# Side-chain swaps in an antibody against bacterioferritin-associated ferredoxin

The target was bacterioferritin-associated ferredoxin, a small iron-sulfur protein. The site covered a glycine-rich loop with its flanking helices, plus the last helix and the tail beyond it.

Target sequence: MYICICNAIRECELRKAARQFGGGGAESVYAKMGKAPNCGHCLEEADEIVQEEREALFEASSAA

Starting antibody Fv: VH: EVQLVESGGGLVQPGGSLRLSCAASGFTYGIYYTHWVRQAPGKGLEWVAYISTNNGEIYYADSVKGRFTISADTSKNTAYLQMNSLRAEDTAVYYCARAPDVSPRYRAYTNLFVYWGQGTLVTVSS VL: DIQMTQSPSSLSASVGDRVTITCRASQSISNFLAWYQQKPGKAPKLLIYSASRLLSGVPSRFSGSRSGTDFTLTISSLQPEDFATYYCQQDYSDLPTFGQGTKVEIK

A model of the two together, with the target as the first chain:
Amino acid sequence: MYICICNAIRECELRKAARQFGGGGAESVYAKMGKAPNCGHCLEEADEIVQEEREALFEASSAA
Amino acid sequence: EVQLVESGGGLVQPGGSLRLSCAASGFTYGIYYTHWVRQAPGKGLEWVAYISTNNGEIYYADSVKGRFTISADTSKNTAYLQMNSLRAEDTAVYYCARAPDVSPRYRAYTNLFVYWGQGTLVTVSS
Amino acid sequence: DIQMTQSPSSLSASVGDRVTITCRASQSISNFLAWYQQKPGKAPKLLIYSASRLLSGVPSRFSGSRSGTDFTLTISSLQPEDFATYYCQQDYSDLPTFGQGTKVEIK
Repeated sequence: MYICICNAIRECELRKAARQFGGGGAESVYAKMGKAPNCGHCLEEADEIVQEEREALFEASSAA
Repeated sequence: EVQLVESGGGLVQPGGSLRLSCAASGFTYGIYYTHWVRQAPGKGLEWVAYISTNNGEIYYADSVKGRFTISADTSKNTAYLQMNSLRAEDTAVYYCARAPDVSPRYRAYTNLFVYWGQGTLVTVSS
Repeated sequence: DIQMTQSPSSLSASVGDRVTITCRASQSISNFLAWYQQKPGKAPKLLIYSASRLLSGVPSRFSGSRSGTDFTLTISSLQPEDFATYYCQQDYSDLPTFGQGTKVEIK
């Protein structure tokens, strides 16, 4: 499923990129994927996906 | 125990230079994502610089660009801030801060300051 | 740069009071906001990340919330050890920025 039609980005592609590019929100991740954020509406959903992936990594690695 | 220790602060004249050190210990994954954050007396926090030793990525705040240089020596688990052309407005306590201690393969929250040192005071005054 | 505008600059409150501190971002930052506590003479300490997630070991009287670009830190029942300055910080961009800080004084 596409998360950003303007940039032709699939949800699975965004999830991979979020796990590999640690800082910032979806705008930063898109830039590191070689994409530009043109559409403001896709960024909110993309930001949620980025947040989900980073929270999962943080919680898993910080468990005592 | 995870620990960050800053050193190298002191009194210096305007136009002078100082080199700050941030020694890291107790981290599983070393000093991959290190920041410097400063705080002028009685003022708020200001982010200064960032280095990722994992991929060489470096960023600076506009207020210090061209004057400060961040670097790291992974063999010593130490990050450095070389401060040149110092000005009175650079007077501050300088903290080093670090992102979560996660595998550098996974770059989670590189701009979240989970670990902080005690700070080192830099005073730029005639 | 993303500006973080924090209010109030300071407040005075009694032990047991409910305290709220707000932080406004100059653009959307989603939930990419952290709250820090700093006591005099000490380094800041992370309290909340992702707008509302408490770091392990932070007392449950602390909470964070978001409405659009407005973020709130709430202390439900102020304790003497909560006398401190609080900062918000966005981690949405590659150039993190802080709010100006809110000093909480206990009467």

Numbering runs sequentially along each chain, without an antibody numbering scheme. All structures and outcomes were computed, with nothing measured at the bench.

Residues labelled heavy-chain or light-chain belong to the binder. At the outset, heavy-chain CDR-H3 lay against target R19 to G23 and R54 to S61. The light-chain loops met target G24 to K32 and the helix from D47 to F58.

## Trial 1: light-chain F32->Y

With light-chain F32->Y applied, predicted binding was reduced. This CDR-L1 phenylalanine had nestled between target G24 and G25 on one side and D47, V50 and Q51 on the other. Tyrosine gave no reliable pose, perhaps because the niche had no room or partner for its hydroxyl. The starting design remained the running best.

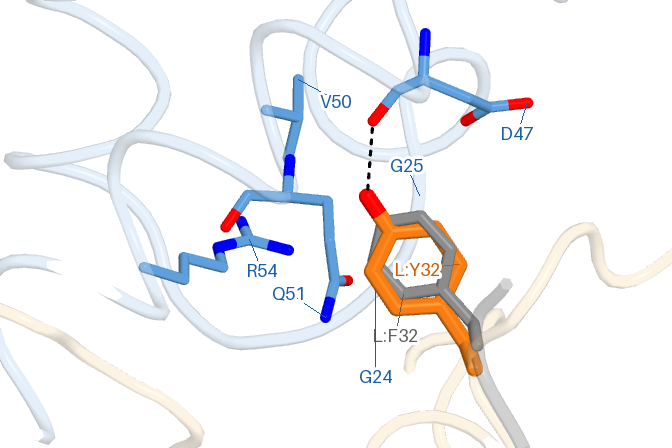
Light-chain F32->Y near target G24, G25, D47, V50 and Q51, with the old side chain gray, the new one orange and target residues blue. Throughout, dashed lines are the polar contacts of just the one model drawn; the text counts only contacts that most of the models share.

## Trial 2: heavy-chain P100->G and light-chain F32->K

Introducing heavy-chain P100->G and light-chain F32->K decreased the computed affinity, and neither was kept. The complex could not be modelled with confidence. Glycine removed the CDR-H3 proline ring that had rested on target F58, while lysine put a flexible, charged chain in the phenylalanine's niche. Either could have been responsible.

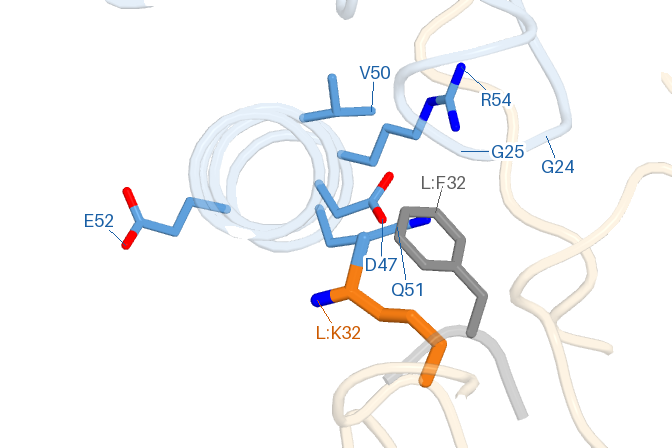
Light-chain F32->K among target G24, G25, D47, V50 and Q51.

## Trial 3: light-chain F32->I

Relative to the running best, light-chain F32->I weakened the predicted association, so phenylalanine stayed. Again the pose was uncertain. Isoleucine is hydrophobic but branched and shorter. Together with the tyrosine result, this suggested that the niche needed a flat, nonpolar ring.

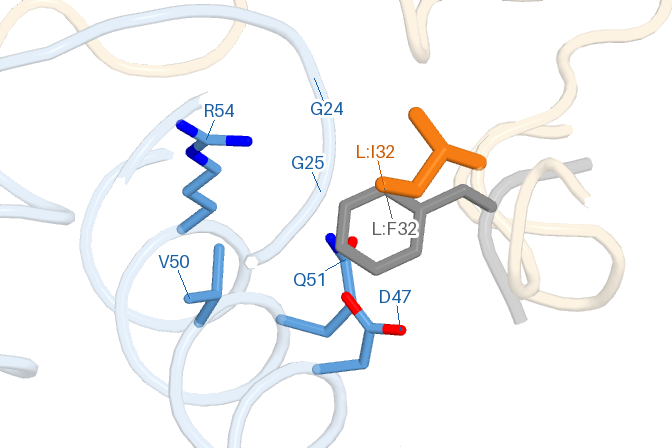
Light-chain F32->I beside target G24, G25, D47, V50 and Q51.

## Trial 4: light-chain Y92->N

For light-chain Y92->N, the predicted call was worse, and the swap was dropped. The CDR-L3 tyrosine had lain against target G25, E27 and D47, hydrogen bonding to D47 and pairing backbones with G25. No dependable pose emerged with asparagine, which probably lacked the surface and reach to bridge loop and helix.

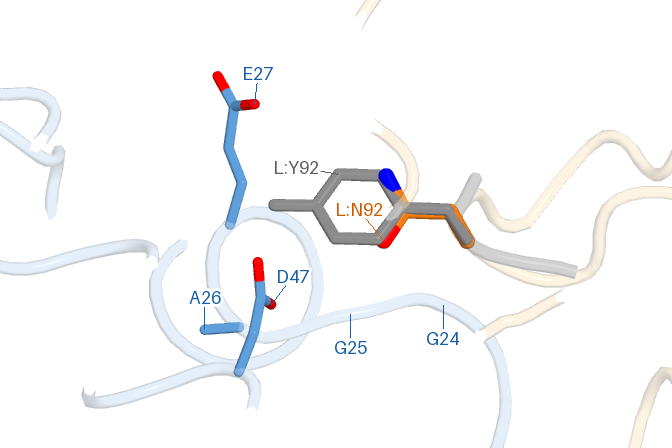
Light-chain Y92->N with target G25, E27 and D47.

## Trial 5: light-chain L55->M

Incorporating light-chain L55->M was predicted to leave affinity about the same. Methionine touched target F58 from CDR-L2 just as leucine had, so one hydrophobic chain apparently stood in for another. Leucine stayed in the running best.

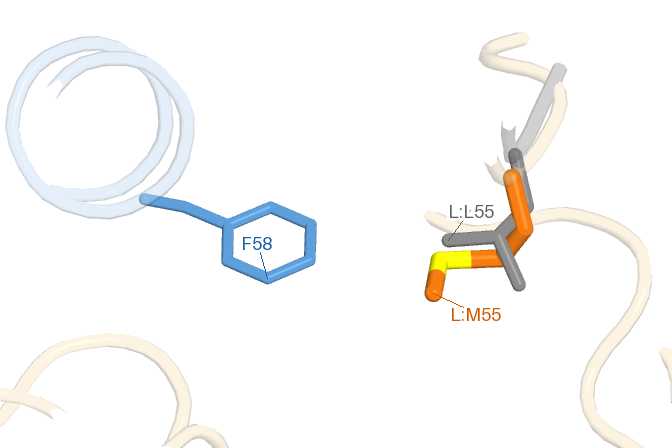
Light-chain L55->M next to target F58.

## Trial 6: heavy-chain R105->N

Introduced into the binder, heavy-chain R105->N gave an improved computed affinity and joined the running best. The CDR-H3 arginine had only grazed target R19, and asparagine grazed R19 and Q20. Such faint contacts explained little, though removing a positive charge near R19 may have eased repulsion.

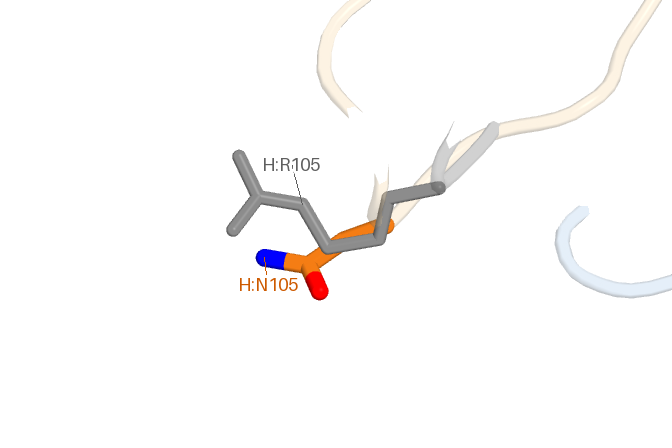
Heavy-chain R105->N, with no target residue near enough to draw.

## Trial 7: light-chain L55->K

With light-chain L55->K applied, predicted binding was greatly enhanced, and the swap was carried forward. Lysine kept the contact with target F58, leaned on A64, and hydrogen bonded to the backbone of A63 and A64. Light-chain S56 also paired backbones with target A64, and light-chain Y49 gained contact with target E59.

Lysine's hydrocarbon stem can pack like leucine or methionine, but its amine can also donate hydrogen bonds. That probably let it secure the target's tail, where the end of the chain offers a negative charge.

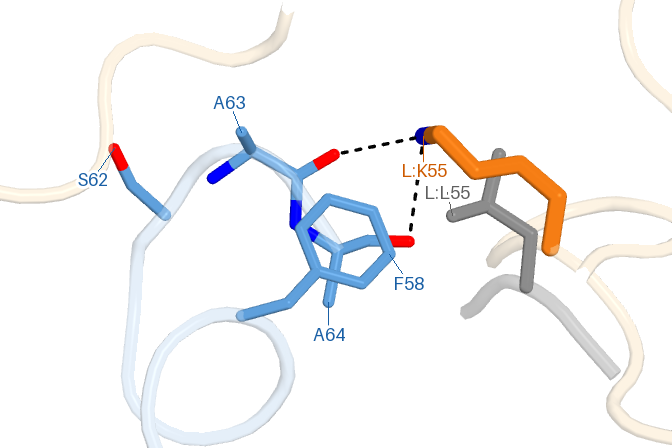
Light-chain L55->K with target F58, S62, A63 and A64.

## Trial 8: heavy-chain P100->M and light-chain K55->V

Introducing heavy-chain P100->M and light-chain K55->V sharply decreased the predicted affinity, and both were discarded. Methionine kept proline's contact with target F58 and added S61 and S62, but valine made no lasting contact. Heavy-chain Y109 lost its backbone bond to target G22, while light-chain F32 and Y49 lost their packing on target D47 and E59, respectively. Releasing the tail was a plausible cause, although neither swap was tested alone.

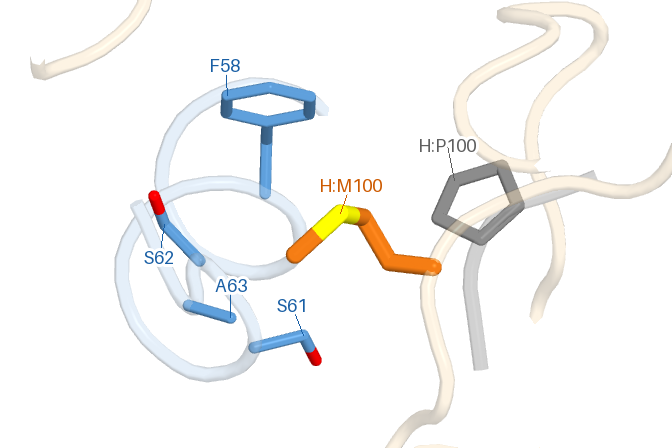
Heavy-chain P100->M beside target F58, S61, S62 and A63.

## Trial 9: heavy-chain S103->E

Relative to the running best, heavy-chain S103->E weakened the modelled association, so serine stayed. Neither residue made steady contact from this CDR-H3 position. However, heavy-chain V102 came off target S61, and light-chain Y49 came off target E59. The effect seemed indirect, and the contacts did not reveal its cause.

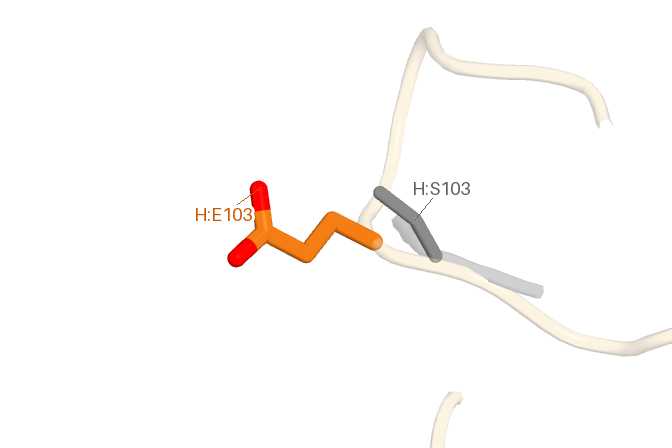
Heavy-chain S103->E, with no target residue within drawing range.

## Trial 10: heavy-chain R107->Y

For heavy-chain R107->Y, the predicted call was no real difference, and arginine was retained. Both residues made a backbone-to-backbone hydrogen bond with target R19, and tyrosine added packing on Q20. New contacts elsewhere, with target G24, K32 and A63, brought no net benefit. This CDR-H3 position seemed to contribute mainly through its backbone.

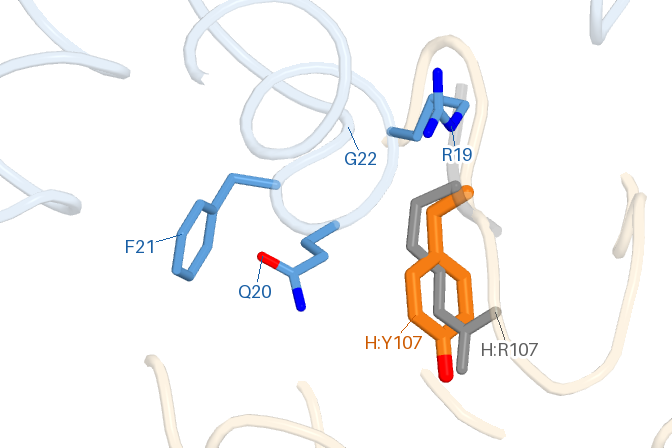
Heavy-chain R107->Y alongside target R19, Q20, F21 and G22.

## Trial 11: heavy-chain T110->D and light-chain S50->E

Incorporating heavy-chain T110->D and light-chain S50->E was predicted to reduce affinity severely, and neither was kept. The CDR-H3 threonine had hydrogen bonded to the backbone of target G22 and G23, and the CDR-L2 serine to target Q51 and E55. The variant had no trustworthy pose. Carboxylates are poor substitutes for hydroxyl donors, and glutamate may have repelled target E55, but the two effects could not be separated.

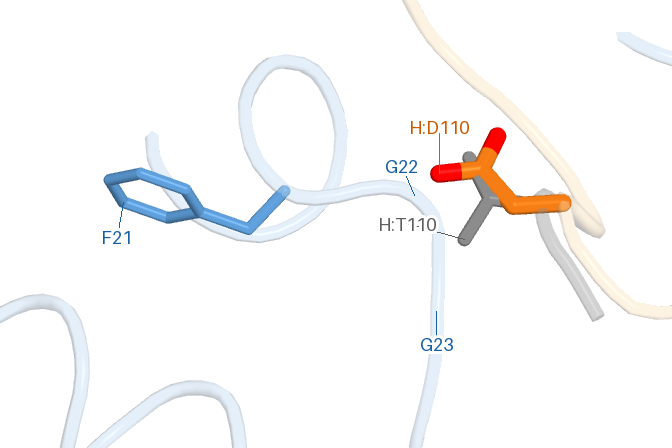
Heavy-chain T110->D near target F21, G22 and G23.

## Trial 12: light-chain N31->S

Introduced into the binder, light-chain N31->S gave a computed affinity that was roughly conserved, and the running best stood. Either residue bonded to target Q51 through its own CDR-L1 backbone, which may explain the tolerance. Light-chain R53 lost its salt bridge to target E55 without an evident net cost.

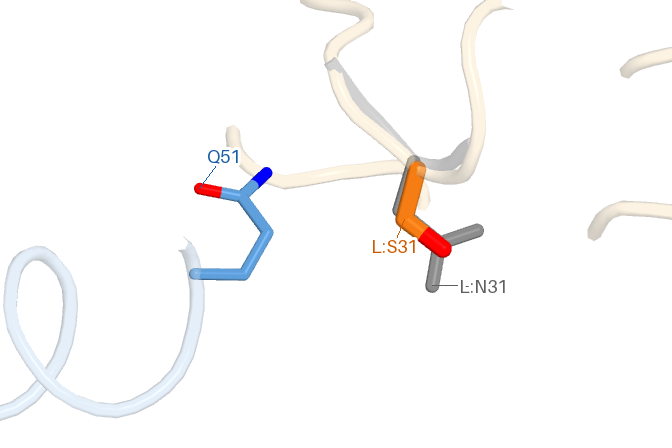
Light-chain N31->S beside target Q51.

## Trial 13: heavy-chain Y109->R

With heavy-chain Y109->R applied, predicted binding was reduced, so tyrosine stayed. Its ring had reached from CDR-H3 to target R54, E55 and F58. Arginine kept the backbone bond to target G22 but settled against G22 and G23 instead of the helix. Heavy-chain T110 lost its hold on those glycines, and new contacts with target R19 and S61 did not compensate. An aromatic ring apparently suited the helix better than a charge resembling that of target R54.

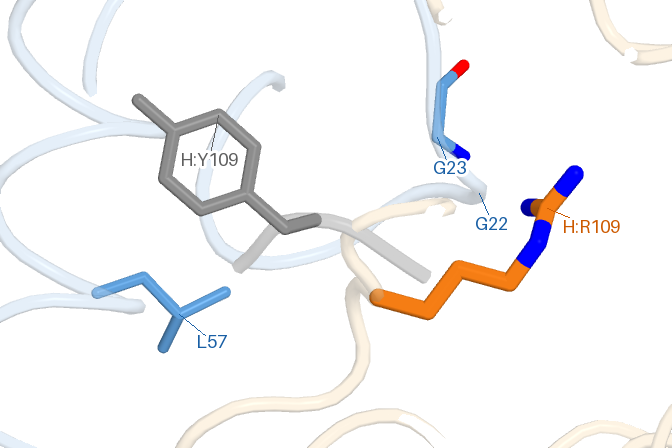
Heavy-chain Y109->R with target G22, G23 and L57, the old binder laid onto the new pose.

## Trial 14: light-chain Y49->T

Introducing light-chain Y49->T decreased the predicted affinity, and the swap was dropped. This framework tyrosine had covered target F58 and E59 and hydrogen bonded to E59. Threonine, probably too short, made no stable contact. Light-chain K55 also left target F58, and heavy-chain Y109 lost contacts with target G22 and E55, despite new heavy-chain contacts with the tail. The ring may have supported its neighbors too.

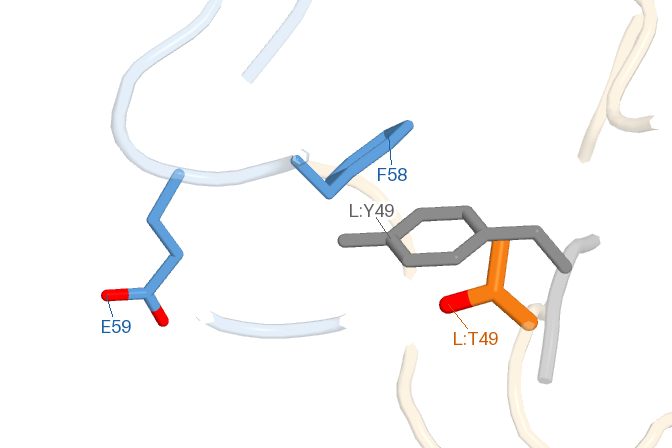
Light-chain Y49->T near target F58 and E59.

## Trial 15: light-chain N31->S and D91->L

Relative to the running best, light-chain N31->S with D91->L strengthened the predicted association, and both were kept. Serine retained the backbone bond to target Q51 and added a side-chain one. Heavy-chain Y109 also gained packing and a hydrogen bond with that glutamine. In CDR-L3, leucine only brushed target G24 and G25, as aspartate had.

Since N31->S alone had been neutral, the gain pointed to D91->L or the combination. Removing a charge at the interface may have helped, but the faint contacts at light-chain 91 could not establish that.

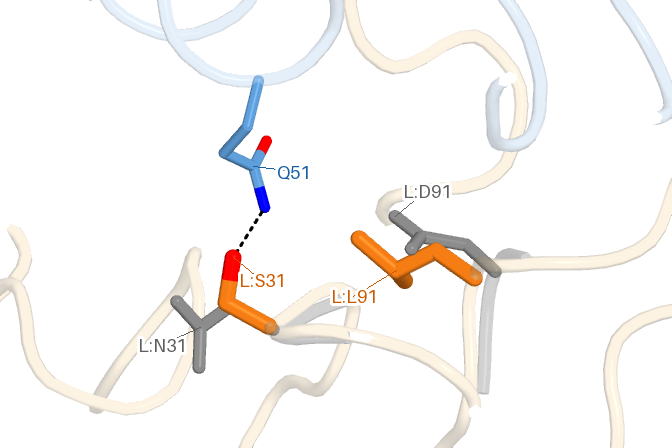
Light-chain N31->S and D91->L, shown with target Q51.

## What this target wants from a binder

The best design carried heavy-chain R105->N and light-chain N31->S, L55->K and D91->L. It was predicted to bind far better than the starting antibody, with a confidently modelled interface.

Final sequence: VH: EVQLVESGGGLVQPGGSLRLSCAASGFTYGIYYTHWVRQAPGKGLEWVAYISTNNGEIYYADSVKGRFTISADTSKNTAYLQMNSLRAEDTAVYYCARAPDVSPNYRAYTNLFVYWGQGTLVTVSS VL: DIQMTQSPSSLSASVGDRVTITCRASQSISSFLAWYQQKPGKAPKLLIYSASRLKSGVPSRFSGSRSGTDFTLTISSLQPEDFATYYCQQLYSDLPTFGQGTKVEIK

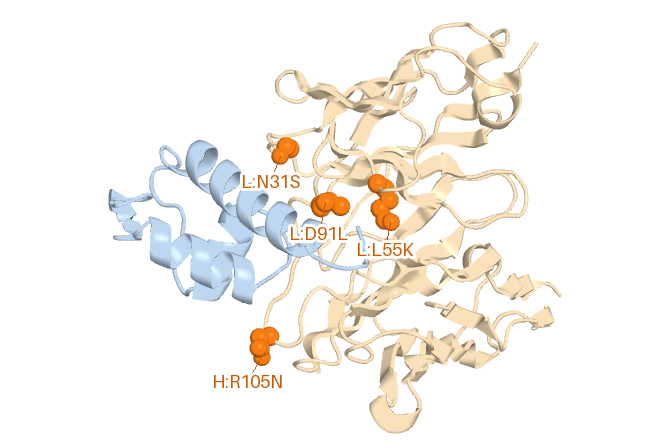
The whole final complex, with the target pale blue, the binder pale orange and side chains that differ from the start as orange spheres.

The predictions favored aromatic rings along the target's glycine loop and last helix. Light-chain F32 and Y92 bridged the loop and target D47, heavy-chain Y109 lay against target R54 and F58, and light-chain Y49 covered target F58 and E59. At light-chain 55 they favored lysine, long enough to touch target F58 while donating hydrogen bonds to the tail.

Around that core, they supported keeping the hydroxyls of heavy-chain T110 and light-chain S50, and the ring of heavy-chain P100, though these were changed only in paired swaps. Uncharged residues were preferred at heavy-chain 105 and, alongside light-chain S31, at light-chain 91. Heavy-chain 107 accepted either arginine or tyrosine.

The predictions argued against replacing the core aromatics, even with tyrosine at light-chain 32, and against a short side chain at light-chain 55. They also disfavored new acidic residues at heavy-chain 103, or at heavy-chain 110 and light-chain 50 together.